Engineer: The target is a DUF3990 domain-containing protein from Bacteroidales: MQKEWGDIGMTLYHGTNADFDRISLTIGQRHKDFGRGFYLTPDRKTSVRMAQKKARLFGGTPTLITYELDKAALTSDLKIKRFPKTATVEWLLFIDANRDRKYDLPIHDYDIIIGPIANDGVVLQLTNYREGIYSPEEAARLLQDRYLDQQYYFGTERALRFLHKTNVEIV

The starting nanobody, numbered sequentially along its chain, is: QLQLVESGGGLVQAGGSLRLSCTASGSTFTMGWFRQGPGKEREFVASIMVFDGDTYYVDSVKGRFTISRDNAKNTLYLQMNSLKSEDTAVYYCAAIGVGKGSSGLHWGKGTRVTVSS

In silico complex, binder last:
Amino acid sequence: MQKEWGDIGMTLYHGTNADFDRISLTIGQRHKDFGRGFYLTPDRKTSVRMAQKKARLFGGTPTLITYELDKAALTSDLKIKRFPKTATVEWLLFIDANRDRKYDLPIHDYDIIIGPIANDGVVLQLTNYREGIYSPEEAARLLQDRYLDQQYYFGTERALRFLHKTNVEIV
Amino acid sequence: QLQLVESGGGLVQAGGSLRLSCTASGSTFTMGWFRQGPGKEREFVASIMVFDGDTYYVDSVKGRFTISRDNAKNTLYLQMNSLKSEDTAVYYCAAIGVGKGSSGLHWGKGTRVTVSS
């Protein structure tokens, strides 16, 4: 029986400050929510804002790249992790471990991870957890009513084979 | 402070099996095994996520080693089958702890595995 993938977006966006022909999994930052990899979002407006922010901060041209995710990925042998759309204890601990600059412990080998994007409010609660002010359960409770944008993480070359660039535009 | 206590090491002939155990004194988010062979740097072997049981292995042990966890006993296991001389090492339990004073990466003292030919 198929998993319920009906709310997984097939059109995904990448907001950046320059176009590129080839996705590199080795260039990006190590200490992101789900680790080093390629990050897309189904929300076009969020990606446009990211493109504009990166261009303002780092130069270049605010660029939106559109990808289609091949549905075959959903029935493949890929290792896929899906978090709920809201902040949960599991998600908070997972992103905390991946964002930790002190450690180089590999905690996962997922091909694709789908889940919320940590915004400034989430990062504040992670800091409070690290400082011992809140338990992970308290941090999650404080965030459970908050709207969180969603992201798709692609961590491996075999996952990238399911992505197809369909458009590039200046935004 | 999170404590990790390993056991189960010993001498075994090539082709044989051993099971390592590691008991944690507190809550963990992920647990795993590293090993350090003679004259080598410590290397990752396997890990398991506590919440859902998902596992990750280094390629050299896939199909031979199985990591598992007993949640009730807060104990991590490494079942090692078809052992080879290159598996000879001190095996270290590692964990990312949860909570104040226990968060971050913690290490056990290690348990020695010697594989004779």

Analyst: All structures and binding outcomes here are computed predictions rather than measurements.

Engineer: What does the first round, D54N in the binder's CDR2, do?

Analyst: Predicted binding is about the same, so the starting design stays. Asn54 still rests against target Tyr110 but hydrogen bonds to target Lys79 instead, while binder Asp52 takes over the bond to Tyr110.

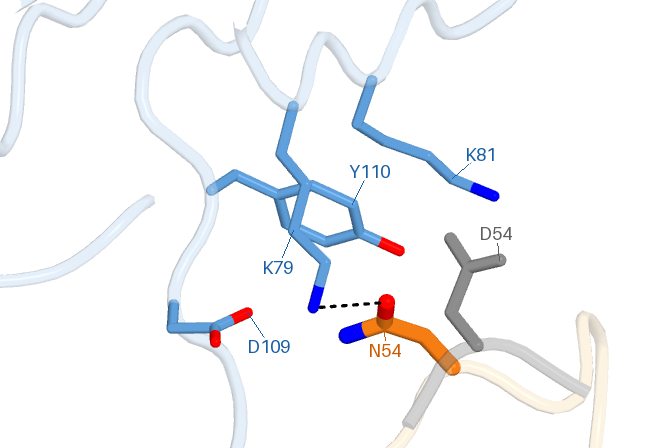
D54N near target Lys79 and Tyr110, with the old side chain gray, the new one orange and target residues blue. The close-ups each come from a single predicted structure, whose polar contacts are dashed; a bond that most other predictions lack is treated as absent in the text.

Engineer: And S103M, in CDR3?

Analyst: It is predicted to be very damaging. Ser103 only grazes target Tyr129, and with methionine the binder has no reliable placement. The contacts don't explain why.

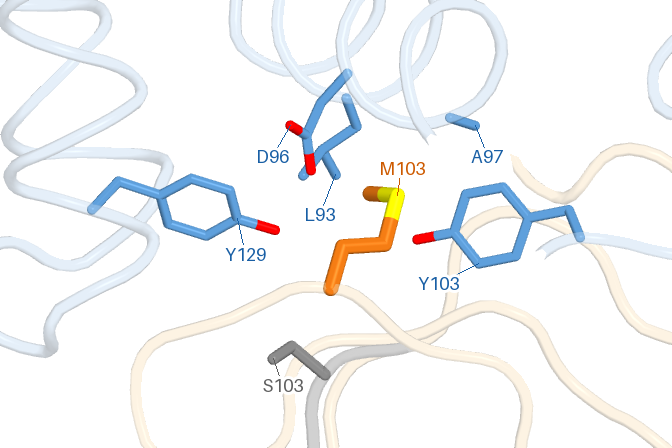
S103M beside target Asp96, Tyr103 and Tyr129.

Engineer: What about F51M, S103F and L105F together?

Analyst: Predicted binding is far weaker, with no dependable pose. Originally, binder Phe51 lies against target Glu90 and Leu93, and binder Leu105 against target Tyr103. Any of the three changes could spoil the fit.

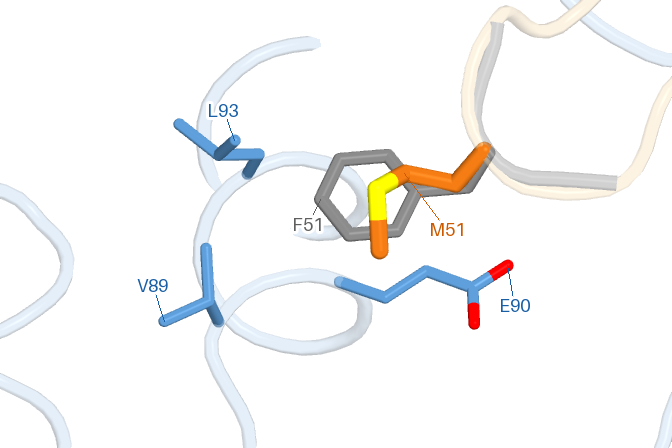
F51M overlaid on the earlier pose, near target Val89, Glu90 and Leu93.

Engineer: How do F51K, D54Y and Y56R fare?

Analyst: They are expected to hurt badly, and the binding mode becomes uncertain. Positive charges replace Phe51 and Tyr56, whose ring lies along target loop residues Pro106, His108 and Asp109. Losing those rings is a plausible cause, though Asp54's hydrogen bond is also at stake.

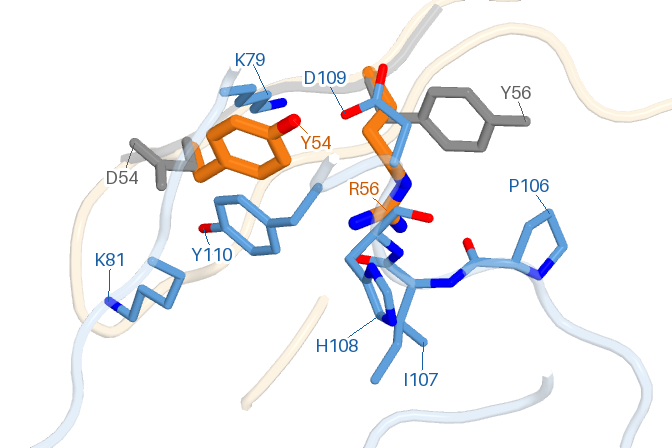
Y56R and D54Y overlaid on the earlier pose, near target Pro106, Asp109 and Tyr110.

Engineer: What does G104F do in CDR3?

Analyst: The predicted effect is strongly negative. Binder Gly104 has no consistent target contact, yet phenylalanine leaves no convincing complex. The loop may need glycine's flexibility or lack room for a ring.

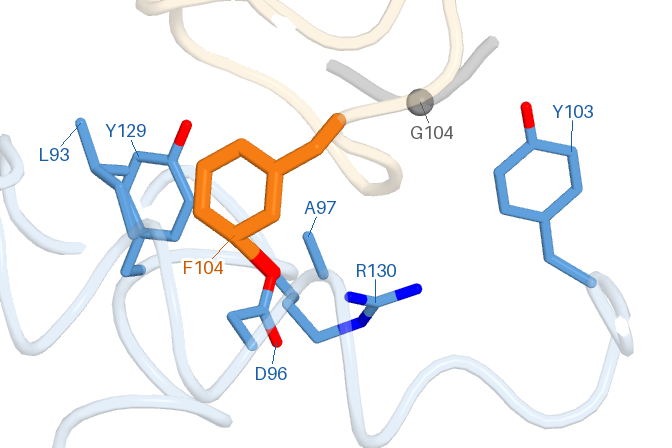
G104F with target Asp96, Tyr103 and Tyr129.

Engineer: And F29I, F51N and L105I?

Analyst: Predicted binding is much weaker, and the binder cannot be placed reliably. Phe29, in CDR1, originally covers Leu93, Phe94 and Ala97 on a target helix. Shrinking it while making position 51 polar may uncover that hydrophobic patch, though L105I could contribute.

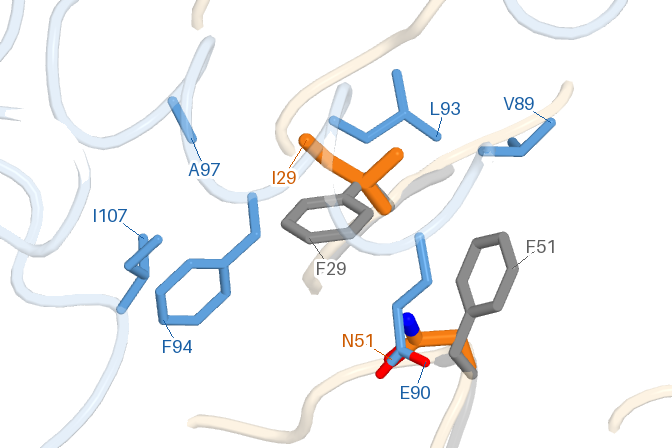
F29I and F51N overlaid on the earlier pose, near target Leu93, Phe94 and Ala97.

Engineer: What happens with V98T in CDR3?

Analyst: It is expected to help, and is carried forward. Valine touches target Leu93 and Pro136, whereas threonine keeps only Leu93. A similarly sized but more polar side chain may suit this spot, but the contacts don't show why.

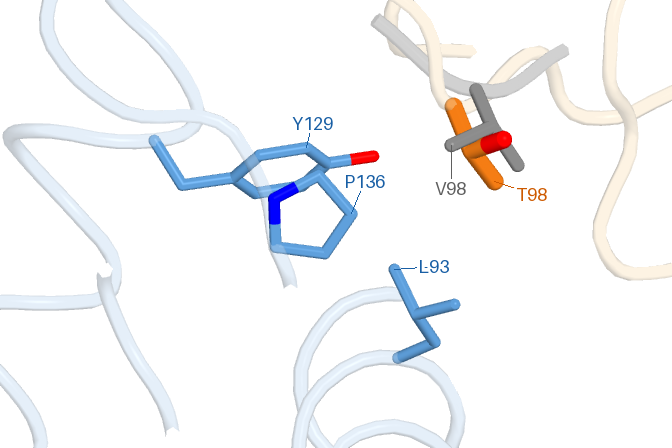
V98T among target Leu93, Tyr129 and Pro136.

Engineer: What about adding T30V, M49L and D54N?

Analyst: Predicted binding is stronger, making this the best design so far. Val30 settles against target Ile107, which threonine only brushed, and Leu49 keeps methionine's contacts with target Phe94 and Ile107. Asn54 repeats the first round's hydrogen bond swap. That was neutral alone, so improved hydrophobic packing is the likelier explanation.

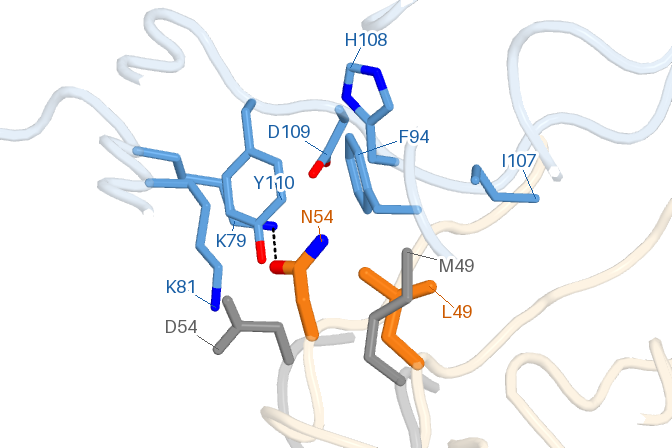
M49L and D54N with target Lys79, Phe94, Ile107 and Tyr110.

Engineer: How do D52G, Y56D and S103P compare with that?

Analyst: They are predicted to be highly damaging, leaving no trustworthy pose. They remove Asp52's salt bridge to target Lys81, replace Tyr56 with an acid near target Asp109, and stiffen the loop where Ser103 now meets target Tyr129. Each could matter.

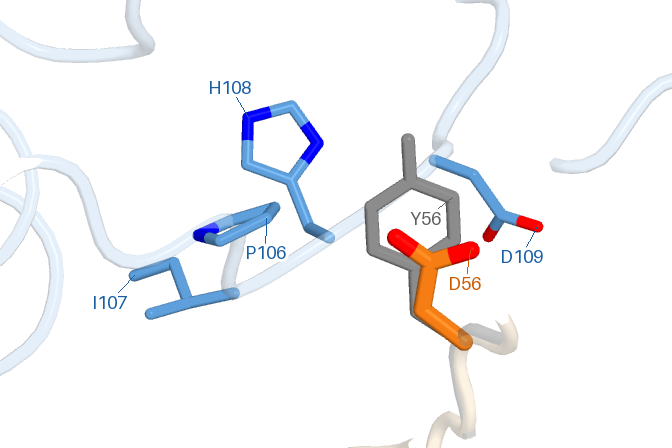
Y56D overlaid on the earlier pose, beside target Pro106, His108 and Asp109.

Engineer: And F51D, K100P and L105E?

Analyst: The predicted effect is sharply negative, with the pose unresolved. An acid replaces Phe51 beside target Val89, Glu90 and Leu93, probably a poor match for that greasy, acidic site. Lys100's salt bridge to target Glu138 and the leucine facing target Tyr103 also go, so the cause isn't isolated.

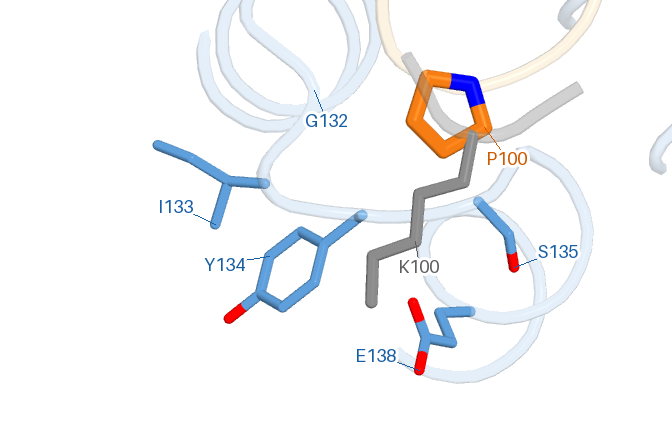
K100P near target Gly132, Tyr134 and Glu138.

Engineer: What do F29Y and F51Y give?

Analyst: Predicted binding is weaker. Both rings keep their partners on the target helix, so lost contacts don't explain it. Burying a new hydroxyl against a largely hydrophobic surface may be costly.

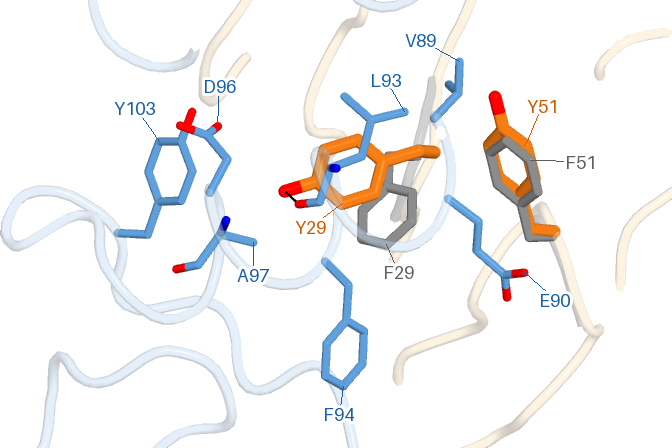
F29Y and F51Y with target Val89, Leu93, Phe94 and Ala97.

Engineer: How about F29I, F51L and Y56H?

Analyst: These are expected to hurt greatly. Ile29 loses target Ala97, Leu51 loses target Val89 and Leu93, and His56 keeps only target Pro106. Hydrogen bonds to target Lys79 disappear as others form. The smaller side chains seem to cover too little surface.

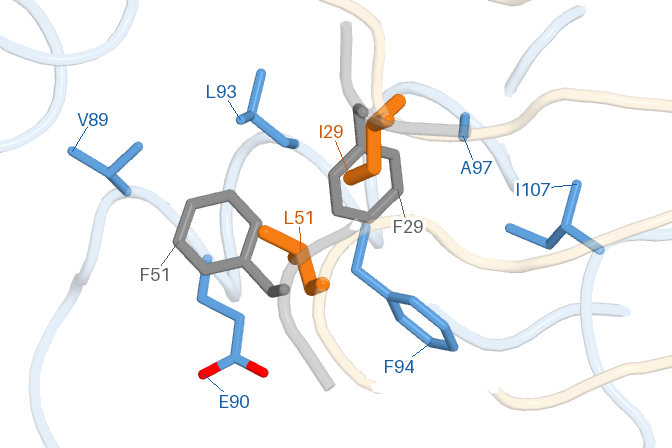
F29I and F51L with target Glu90, Leu93 and Phe94.

Engineer: What comes of S103R and L105Q?

Analyst: The pair is predicted to be advantageous, and both are kept. Where serine met only target Tyr129, Arg103 adds salt bridges to target Asp96 and Asp100, despite lying near target Arg130. Gln105 retains leucine's contact with target Tyr103 and hydrogen bonds to the backbone of target Asp104 and Leu105. Either set of polar contacts could outweigh the few lost elsewhere in CDR3.

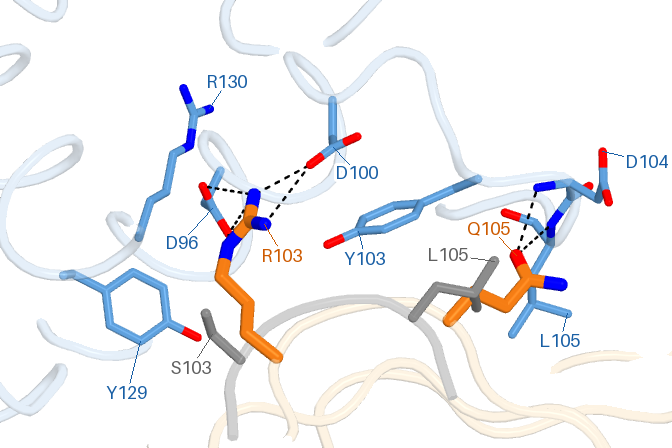
S103R and L105Q with target Asp96, Asp100, Asp104 and Leu105.

Engineer: Then T98Y with R103E?

Analyst: They are predicted to be tolerated, without a gain, so neither is kept. Glu103 loses both salt bridges, while Tyr98 trades a backbone hydrogen bond to target Tyr129 for contact with target Pro136. Either new packing compensates or those bridges contribute little.

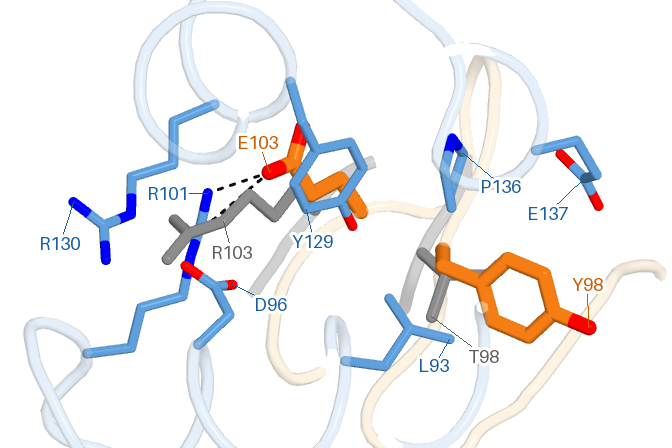
R103E and T98Y near target Leu93, Asp96, Tyr129 and Pro136.

Engineer: And K100P with Q105E?

Analyst: The predicted effect is neutral, and the best design so far stands. Pro100 gives up lysine's contacts with target Gly132. Glu105 preserves both hydrogen bonds to the target backbone, although it sits near acidic target Asp104. This points toward F51D as the problem in round ten, albeit in a different background.

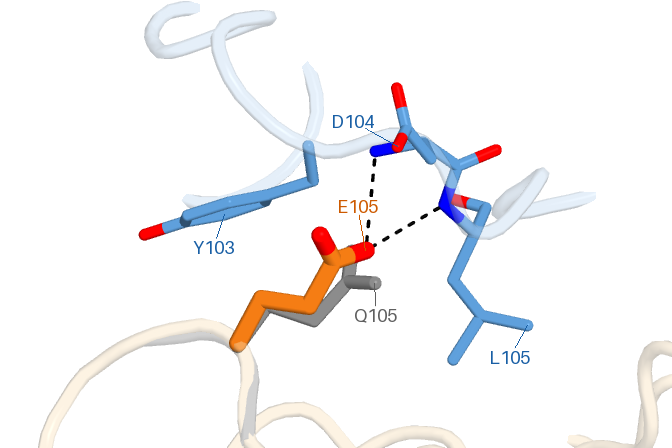
Q105E beside target Tyr103, Asp104 and Leu105.

Engineer: What about F29L, S47G and N54D?

Analyst: The predicted effect is positive, and all three carry forward. Leu29 holds target Leu93 and Phe94 but loses Ala97. Asp54 bonds to target Tyr110 instead of Lys79 and Asp109. Gly47, just before CDR2, drops serine's faint contacts, and binder Tyr56 gains hydrogen bonds to the backbone of target Pro106 and Ile107. Glycine may let that loop settle, but no change is tested alone.

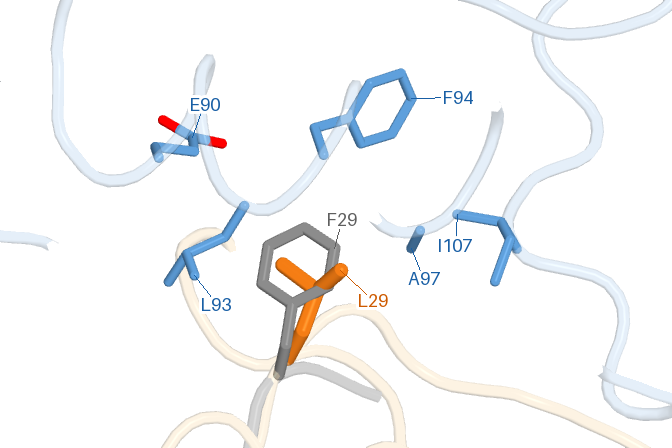
F29L with target Leu93, Phe94 and Ala97.

Engineer: How do F51R, D54K and G97L fare?

Analyst: Predicted binding is far weaker. Arg51 keeps target Glu90 but loses Val89 and Leu93, and Lys54 loses the hydrogen bond to target Tyr110, scarcely reaching it. Leu97, like glycine, only skims target Tyr129. Binder Leu29 also loses target Phe94, suggesting a looser hold on the helix.

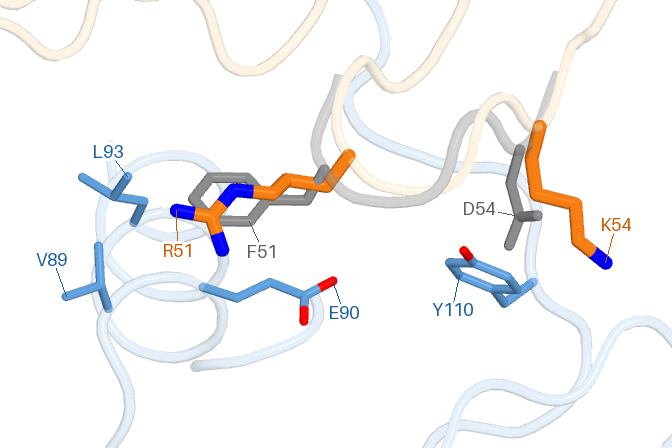
F51R and D54K with target Val89, Glu90, Leu93 and Tyr110.

Engineer: Which design is best overall?

Analyst: The one carrying F29L, T30V, S47G, M49L, V98T, S103R and L105Q, whose predicted binding is far stronger than the starting design's: QLQLVESGGGLVQAGGSLRLSCTASGSTLVMGWFRQGPGKEREFVAGILVFDGDTYYVDSVKGRFTISRDNAKNTLYLQMNSLKSEDTAVYYCAAIGTGKGSRGQHWGKGTRVTVSS

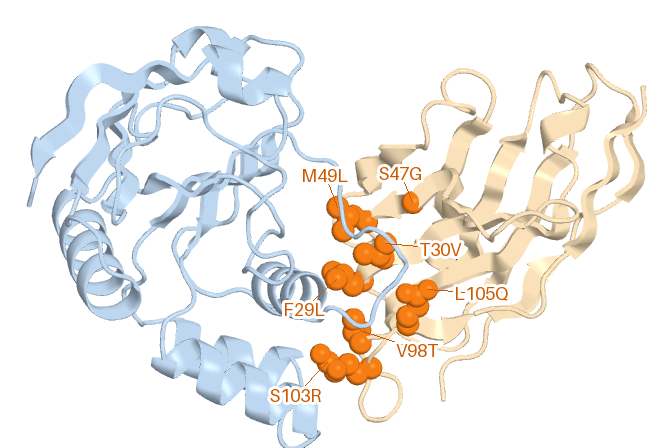
The whole final complex, with the target pale blue, the binder pale orange and side chains that differ from the start as orange spheres.

Engineer: What does this target want from a binder?

Analyst: The predictions favor hydrophobic cover for target Val89, Leu93, Phe94 and Ile107, supplied by binder Leu29, Val30, Leu49 and Phe51. They also favor Tyr56 along the target loop from Pro106 to Asp109. Every variant replacing Phe51 or Tyr56 has weaker predicted binding, though always alongside other changes.

Around that core, the favored design has acidic Asp52 facing target Lys81, Asp54 bonding to target Tyr110, and threonine rather than valine at 98. Glutamine or glutamate at binder position 105 can bond to the target backbone. Arg103 pairs with target acids, but its charge appears negotiable.

The predictions argue against methionine at binder position 103 and phenylalanine at 104. Less directly, they discourage charged or polar replacements for Phe51, loss of Tyr56, and tyrosines at both 29 and 51.